The target is a ubiquitin-like domain-containing protein from the nematode Pristionchus, and the sequence used here may be just one domain of it.

Target sequence: MDQLQSSDGVTVKLVLVCGKSASFLFPSTSTAGEITEAVHVDWPSEWEDEKVENSSMLKLIYHGRFLHGSVSLQTLGFEAGSATAMHLVTRESLPQPDSKEKQSNRKQRRCCNCCSLS

Starting nanobody: EVQLVESGGGLVRAGGSLRLSCAASLRSSKLRIRVMGWFRQDPGKEREFVAAIFWFFDSASYPDSVKGRFTISKDNARNAVYLQMNNLKPEDTAVYYCAVRLPHVTVPGEYDYWGQGTQVTVSS

In silico complex, binder last:
Amino acid sequence: MDQLQSSDGVTVKLVLVCGKSASFLFPSTSTAGEITEAVHVDWPSEWEDEKVENSSMLKLIYHGRFLHGSVSLQTLGFEAGSATAMHLVTRESLPQPDSKEKQSNRKQRRCCNCCSLS
Amino acid sequence: EVQLVESGGGLVRAGGSLRLSCAASLRSSKLRIRVMGWFRQDPGKEREFVAAIFWFFDSASYPDSVKGRFTISKDNARNAVYLQMNNLKPEDTAVYYCAVRLPHVTVPGEYDYWGQGTQVTVSS
């Protein structure tokens, strides 16, 4: 029996580039940065091949655009009881000591080919 | 894998207060609480959301029907939540259930484990 009367938070289905997905529950006041941090802390075991070193390497895409880390679900118009879907992607968001060329083989071994997200 | 024990229900006059408690016993040190909450239900009716607290975010959520009257709080060390119910009304009479969400829930809108419930009766 489905939960009939839940208004405890916003349900966000996160979809990886490889097509794996999982649903998470967040307060409407959560920001994109808090969401990526919470997901990193409670990383699904089914996603182990896609695990990153820290939460700053994770980005959310909503309606084809990256969300700034300070954008909240509430700002996007979501309230408790709402549901939505977003893409969760890995992206270099901090200076890296090396170029992206060295990552091609590793991305192919994790989940799917290292595809352009654009 | 989680056992929930509620306490604190009883009979109270309208306008009075009660404090409900719920302690979670986690069978494994790998289990984490994501959300703990309270629901209430009369026989033959749908279960109604009352309050929830998000463990990581330390944030509470309430429906309009109880906002300002009920307060949920948590005790991390005891894996427990409390529901302070003030200015109680006869329509708050129900069985109150504690529930918990764990990480990695694949069924939207569902709580993973439920307590047995505690009766709250508010007399006129």

Residues are numbered sequentially along each chain, not by an antibody scheme. All structures and outcomes here come from computation, not from experiment.

The starting design sits across a strand, a helix and the neighboring loops of the target. From the binder's CDR2, Phe54 lies on target Asp8 and Leu25 through Pro27, while Phe56 and Phe57 reach the helix around Ala38. Binder Arg101 in CDR3 forms a salt bridge with target Asp8, which is also met by Tyr111, Ser61 and framework Phe49. From CDR1, Arg32 and Arg34 pair with target Asp42.

The first mutant takes Phe54 to Gly in CDR2, and the predicted effect is strongly unfavorable for binding. The ring lies against target Asp8, Leu25, Phe26 and Pro27, and without it the complex has no reliable pose. Glycine probably leaves a hole in this largely nonpolar patch and may also loosen the loop. Phe54 stays.

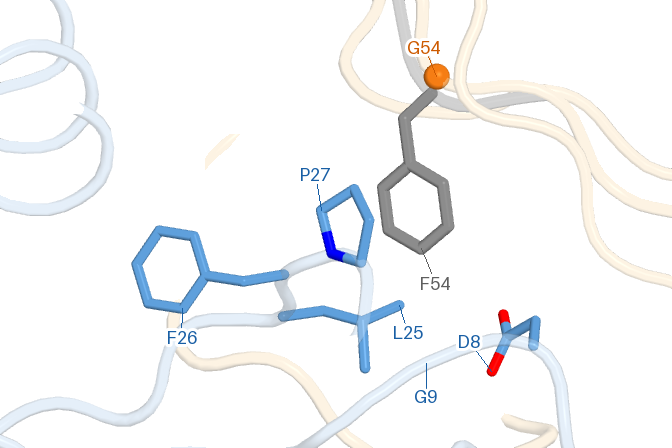
Phe54 to Gly, laid onto the earlier design's pose near target Asp8, Leu25, Phe26 and Pro27, with the old side chain gray, the new one orange and target residues blue. Only one of the repeated predictions is pictured each time, with dashes for its possible hydrogen bonds; the text goes by what most predictions agree on, which may be fewer bonds.

For Val35 to Lys in CDR1, the prediction is greatly reduced binding. Valine only grazes target Asp8 and Leu25, yet the mutant cannot be placed with confidence. Although a lysine near an aspartate sounds attractive, a long charged chain may not fit where a compact nonpolar one sits. The change is dropped.

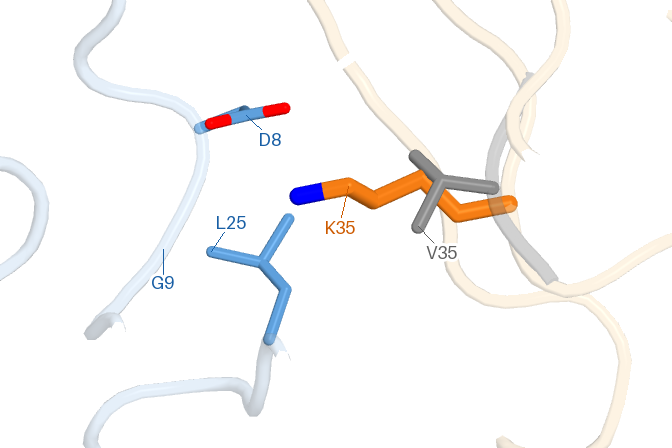
Val35 to Lys, laid onto the earlier design's pose near target Asp8, Gly9 and Leu25.

Arg101 to Asp, in CDR3, gives a loss in predicted affinity. Arginine pairs with target Asp8 and rests against Leu25, whereas the mutant has no dependable pose. The likely cause is that a short acid faces another acid, replacing attraction with repulsion. Arg101 is retained.

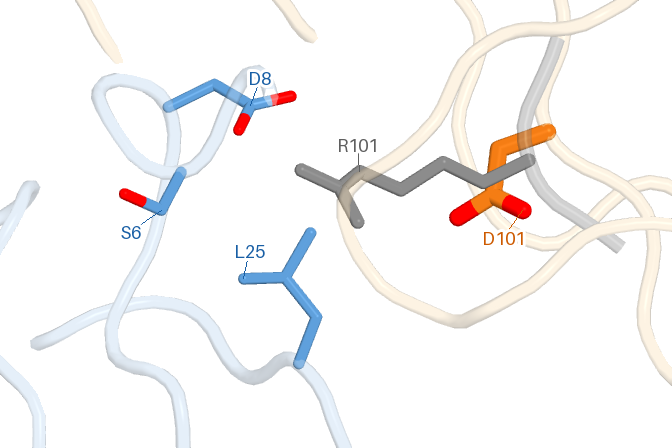
Arg101 to Asp, with target Ser6, Asp8 and Leu25.

With Val105 to Ile and Thr106 to Val together in CDR3, the mutant is predicted to be a stronger binder than the working design. Val105 brushes target Ser23 and Thr106 has no consistent contact, and neither replacement holds a steady one in this model. Elsewhere, binder Ser61 gains a hydrogen bond to the backbone of target Asp8. The more hydrophobic loop may settle differently, but neither change can be credited alone. Both are carried forward.

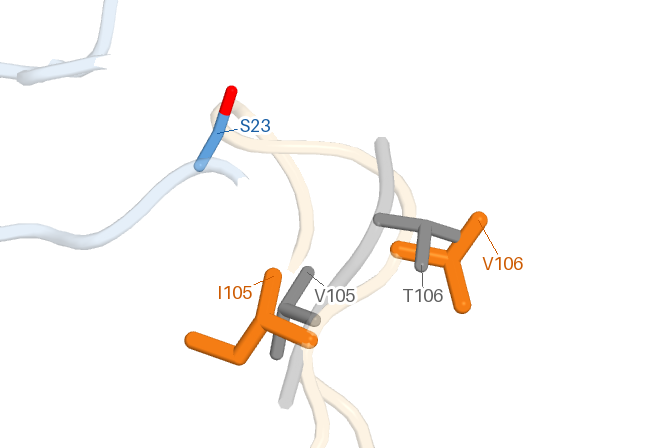
Val105 to Ile and Thr106 to Val, with target Ser23.

The likely effect of Glu110 to Asp, also in CDR3, is that binding gets stronger. Glu110 lies near the like charge of target Asp2 in the starting model, but in this comparison neither acid has a stable target contact. The contacts therefore do not explain the gain. Asp110 joins the working design.

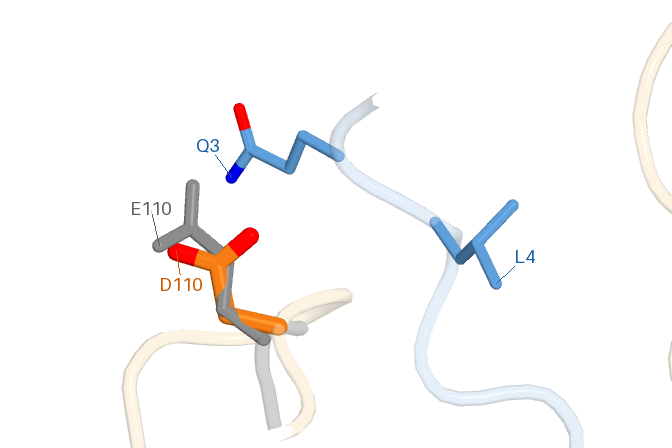
Glu110 to Asp, with target Gln3 and Leu4.

Where CDR3 Pro108 is changed to Asn, predicted affinity is about preserved. Proline rests on target Thr11, and asparagine gives up that contact without finding another. This suggests that the contact contributes little. The working design keeps Pro108.

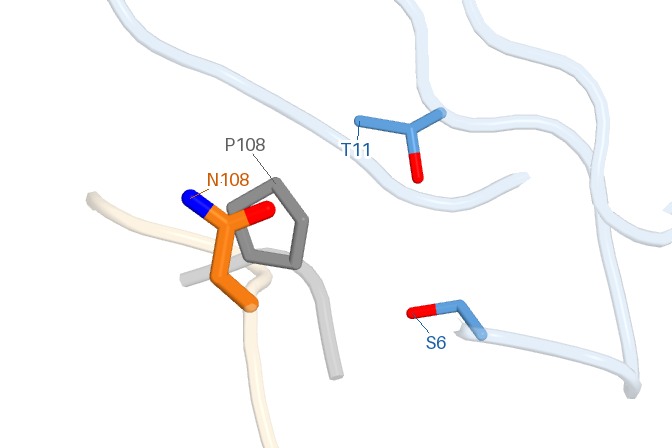
Pro108 to Asn, with target Ser6 and Thr11.

Ser59 to Ala, in CDR2, is computed to be favorable for binding. Both residues sit against target Pro27, so the partner is unchanged. A proline ring offers a hydroxyl nothing to bond with, and a plain methyl group plausibly suits it better. Ala59 is adopted.

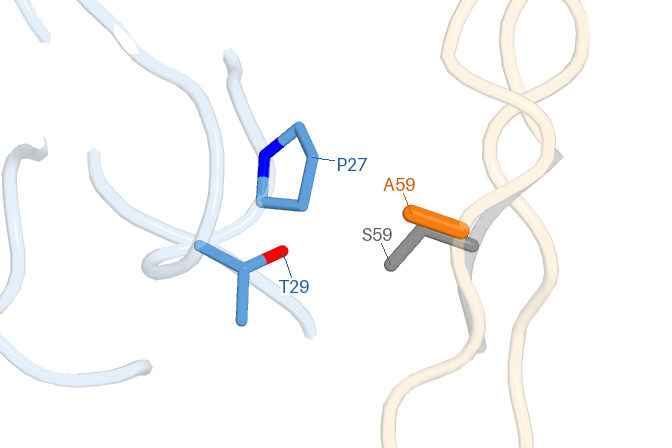
Ser59 to Ala, with target Pro27 and Thr29.

The next mutant combines Phe56 to Leu with Phe57 to Trp in CDR2, and the predicted call is sharply reduced binding. Phe56 covers Glu37 and Ala38 on the target helix, where leucine makes no lasting contact. Tryptophan keeps Phe57's contacts with target Phe26, Pro27, Ser30 and Glu34 and adds a hydrogen bond to Glu34, but loses Ile35 and Ala38. Binder Phe54 also picks up target Gly9. The reduced coverage of the helix probably outweighs these additions, though the cost cannot be assigned to either change. Both phenylalanines stay.

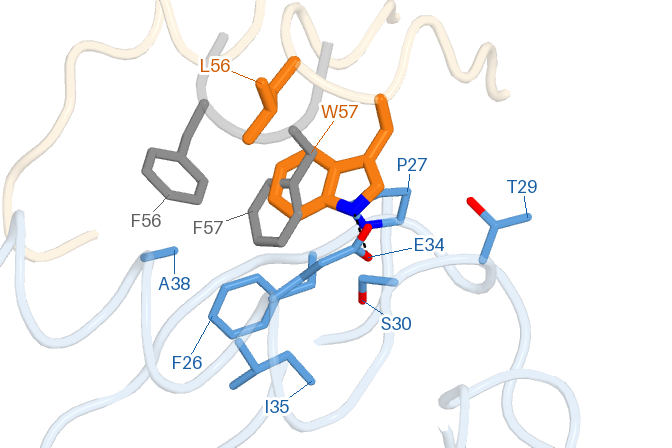
Phe56 to Leu and Phe57 to Trp, with target Phe26, Pro27, Ser30, Glu34, Ile35 and Ala38.

Val107 to Thr, in CDR3, shows essentially no change in modelled affinity. The two side chains have nearly the same shape, and each only skims target Ser23. A hydroxyl seems to make little difference at so light a contact, and Val107 remains.

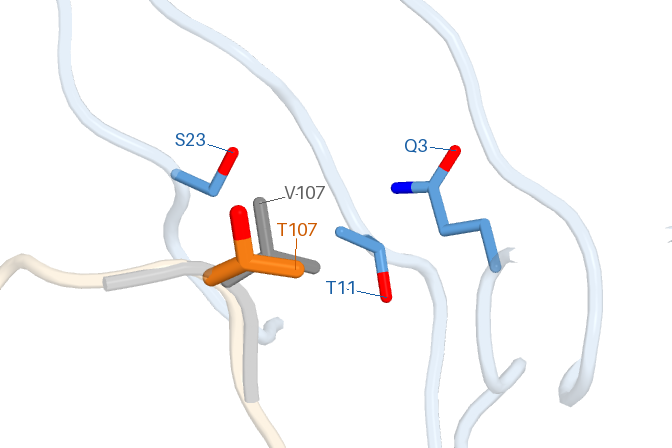
Val107 to Thr, with target Gln3, Thr11 and Ser23.

Set against the working design, the Asp110 to Lys mutant is a weaker predicted binder. Neither residue engages the target consistently, so again the contacts give no explanation. Simple repulsion from target Asp2 cannot account for the series, since it would favor lysine. An effect on the shape of CDR3 is possible, and Asp110 is kept.

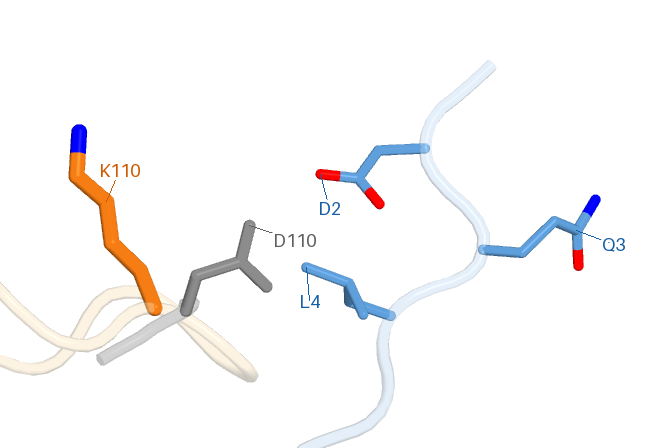
Asp110 to Lys, with target Asp2, Gln3 and Leu4.

The expected effect of Ser61 to Tyr, in CDR2, is much weaker binding. Serine hydrogen bonds to the backbone of target Asp8, while tyrosine instead lies on Pro27 and bonds to the backbone of Ser28. The ring seems too large to take serine's place beside the Asp8 loop, and its new contacts do not compensate. Ser61 stays.

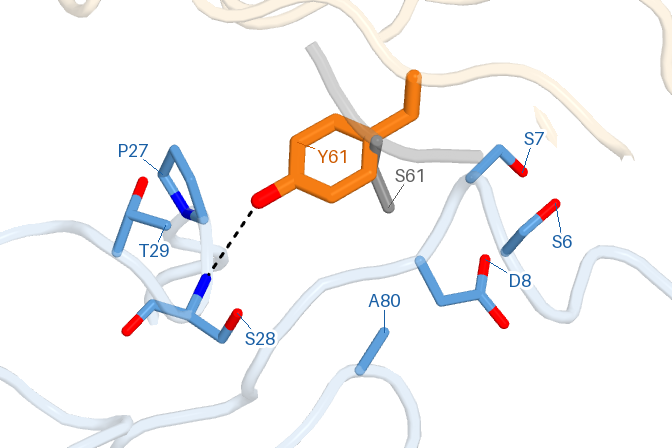
Ser61 to Tyr, with target Asp8, Pro27 and Ser28.

When Pro103 is changed to Ser in CDR3, predicted affinity climbs. Proline presses against target Asp42, which serine hardly reaches, but its neighbor makes new bonds. Binder His104 gains a backbone-to-backbone hydrogen bond with target Leu25 and bonds to Asp42 through both backbone and side chain. Meanwhile, binder Arg32 loses its salt bridge with Asp42, and Pro108 leaves target Thr11. Removing proline's constraint probably lets the loop align with the target strand, which appears to be worth those losses. Ser103 is carried forward.

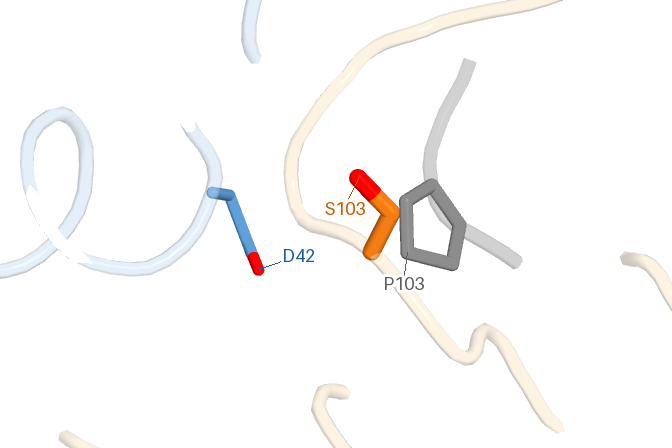
Pro103 to Ser, with target Asp42.

Arg34 to Asn, in CDR1, is predicted to be unfavorable for binding. Arginine lies against target Asp42 and forms a salt bridge with it, while the shorter, neutral asparagine holds no contact. Binder Ser103 gains a hydrogen bond to Asp42, apparently a poor substitute for the charge pair. Arg34 is retained.

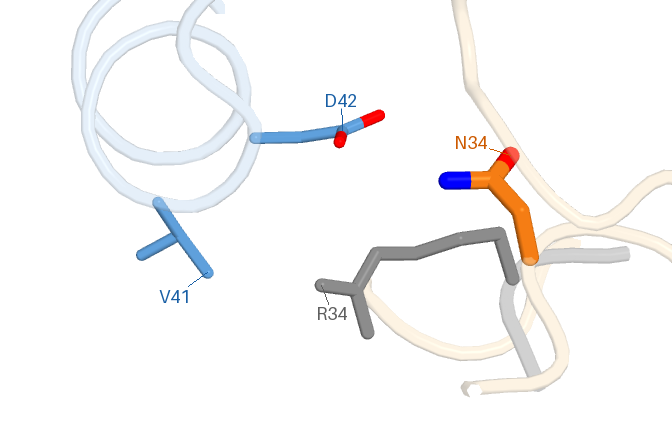
Arg34 to Asn, with target Val41 and Asp42.

For Ala52 to Leu in CDR2, the prediction is a large reduction in binding. Alanine is only just in reach of target Asp8, whereas leucine packs against it, as does binder Ser61 in this mutant. However, binder Arg101 loses its salt bridge to Asp8, and Tyr111 loses both its hydrogen bond and its packing there. The added bulk appears to separate the aspartate from its polar partners. Ala52 stays.

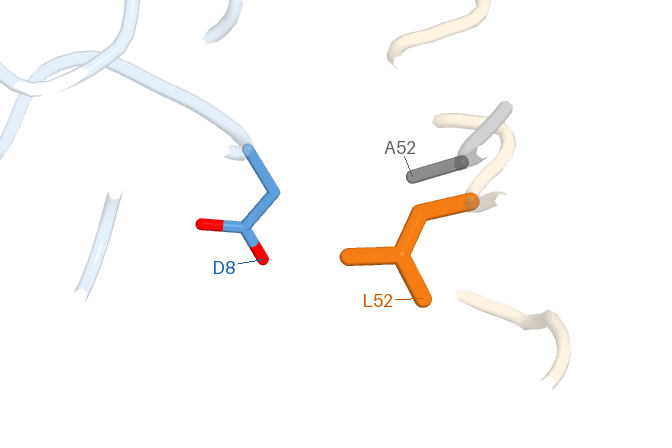
Ala52 to Leu, with target Asp8.

Ile33 to Val in CDR1, paired with His104 to Phe in CDR3, leaves computed affinity about the same. Neither residue at position 33 has a steady target contact. Phe104 keeps histidine's backbone bonds to target Leu25 and Asp42 and its contact with Phe26, and trades the side-chain bond to Asp42 for packing on Ala38 and Asp42. That exchange may be roughly even, although the two changes are not tested separately. Neither is adopted.

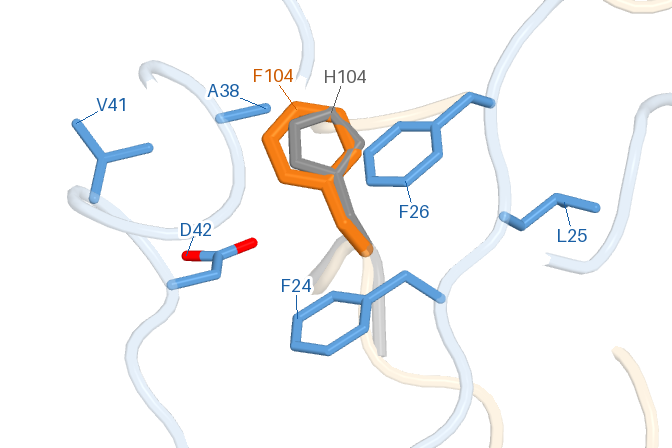
His104 to Phe, with target Leu25, Phe26, Ala38 and Asp42.

The best design overall carries Ser59 to Ala, Pro103 to Ser, Val105 to Ile, Thr106 to Val and Glu110 to Asp. It is predicted to bind far better than the start, with a confidently modelled interface. In this model, binder Ile105 lies on target Phe24 and Pro44, while Val106 contacts Leu4 and Ser23 through Leu25 and pairs its backbone with Ser23. These contacts are not evident when the two changes first enter.

Final nanobody: EVQLVESGGGLVRAGGSLRLSCAASLRSSKLRIRVMGWFRQDPGKEREFVAAIFWFFDAASYPDSVKGRFTISKDNARNAVYLQMNNLKPEDTAVYYCAVRLSHIVVPGDYDYWGQGTQVTVSS

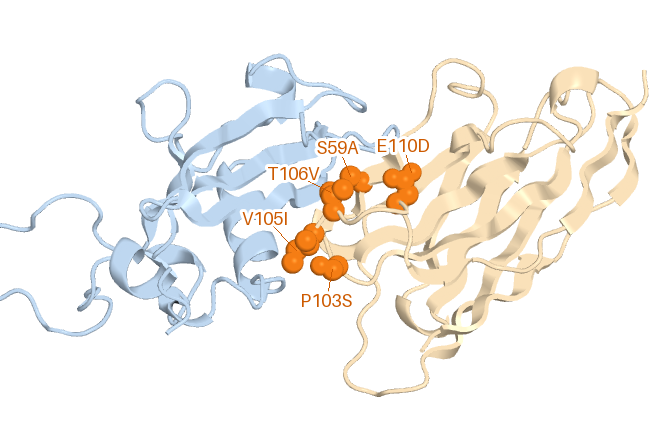
The whole final complex, with the target pale blue, the binder pale orange and side chains that differ from the start as orange spheres.

Against this target, the predictions favor a nonpolar CDR2 face flanked by charge pairs. Binder Phe54 and Ala59 suit the patch around target Pro27, and Phe56 and Phe57 together cover the helix. Target Asp8 is best served by Arg101 and Tyr111, with small residues at binder positions 52 and 61, and target Asp42 by Arg34. Along the target strand from Ser23 to Leu25, the models favor CDR3 backbone pairing, with serine rather than proline at 103 and branched hydrophobic residues at 105 and 106. Aspartate is preferred at 110 for unclear reasons, while 107, 108 and probably 104 allow some variation. The predictions argue against removing the ring at 54, placing lysine at 35 or 110, giving up the arginine at 34 or 101, and adding bulk beside target Asp8.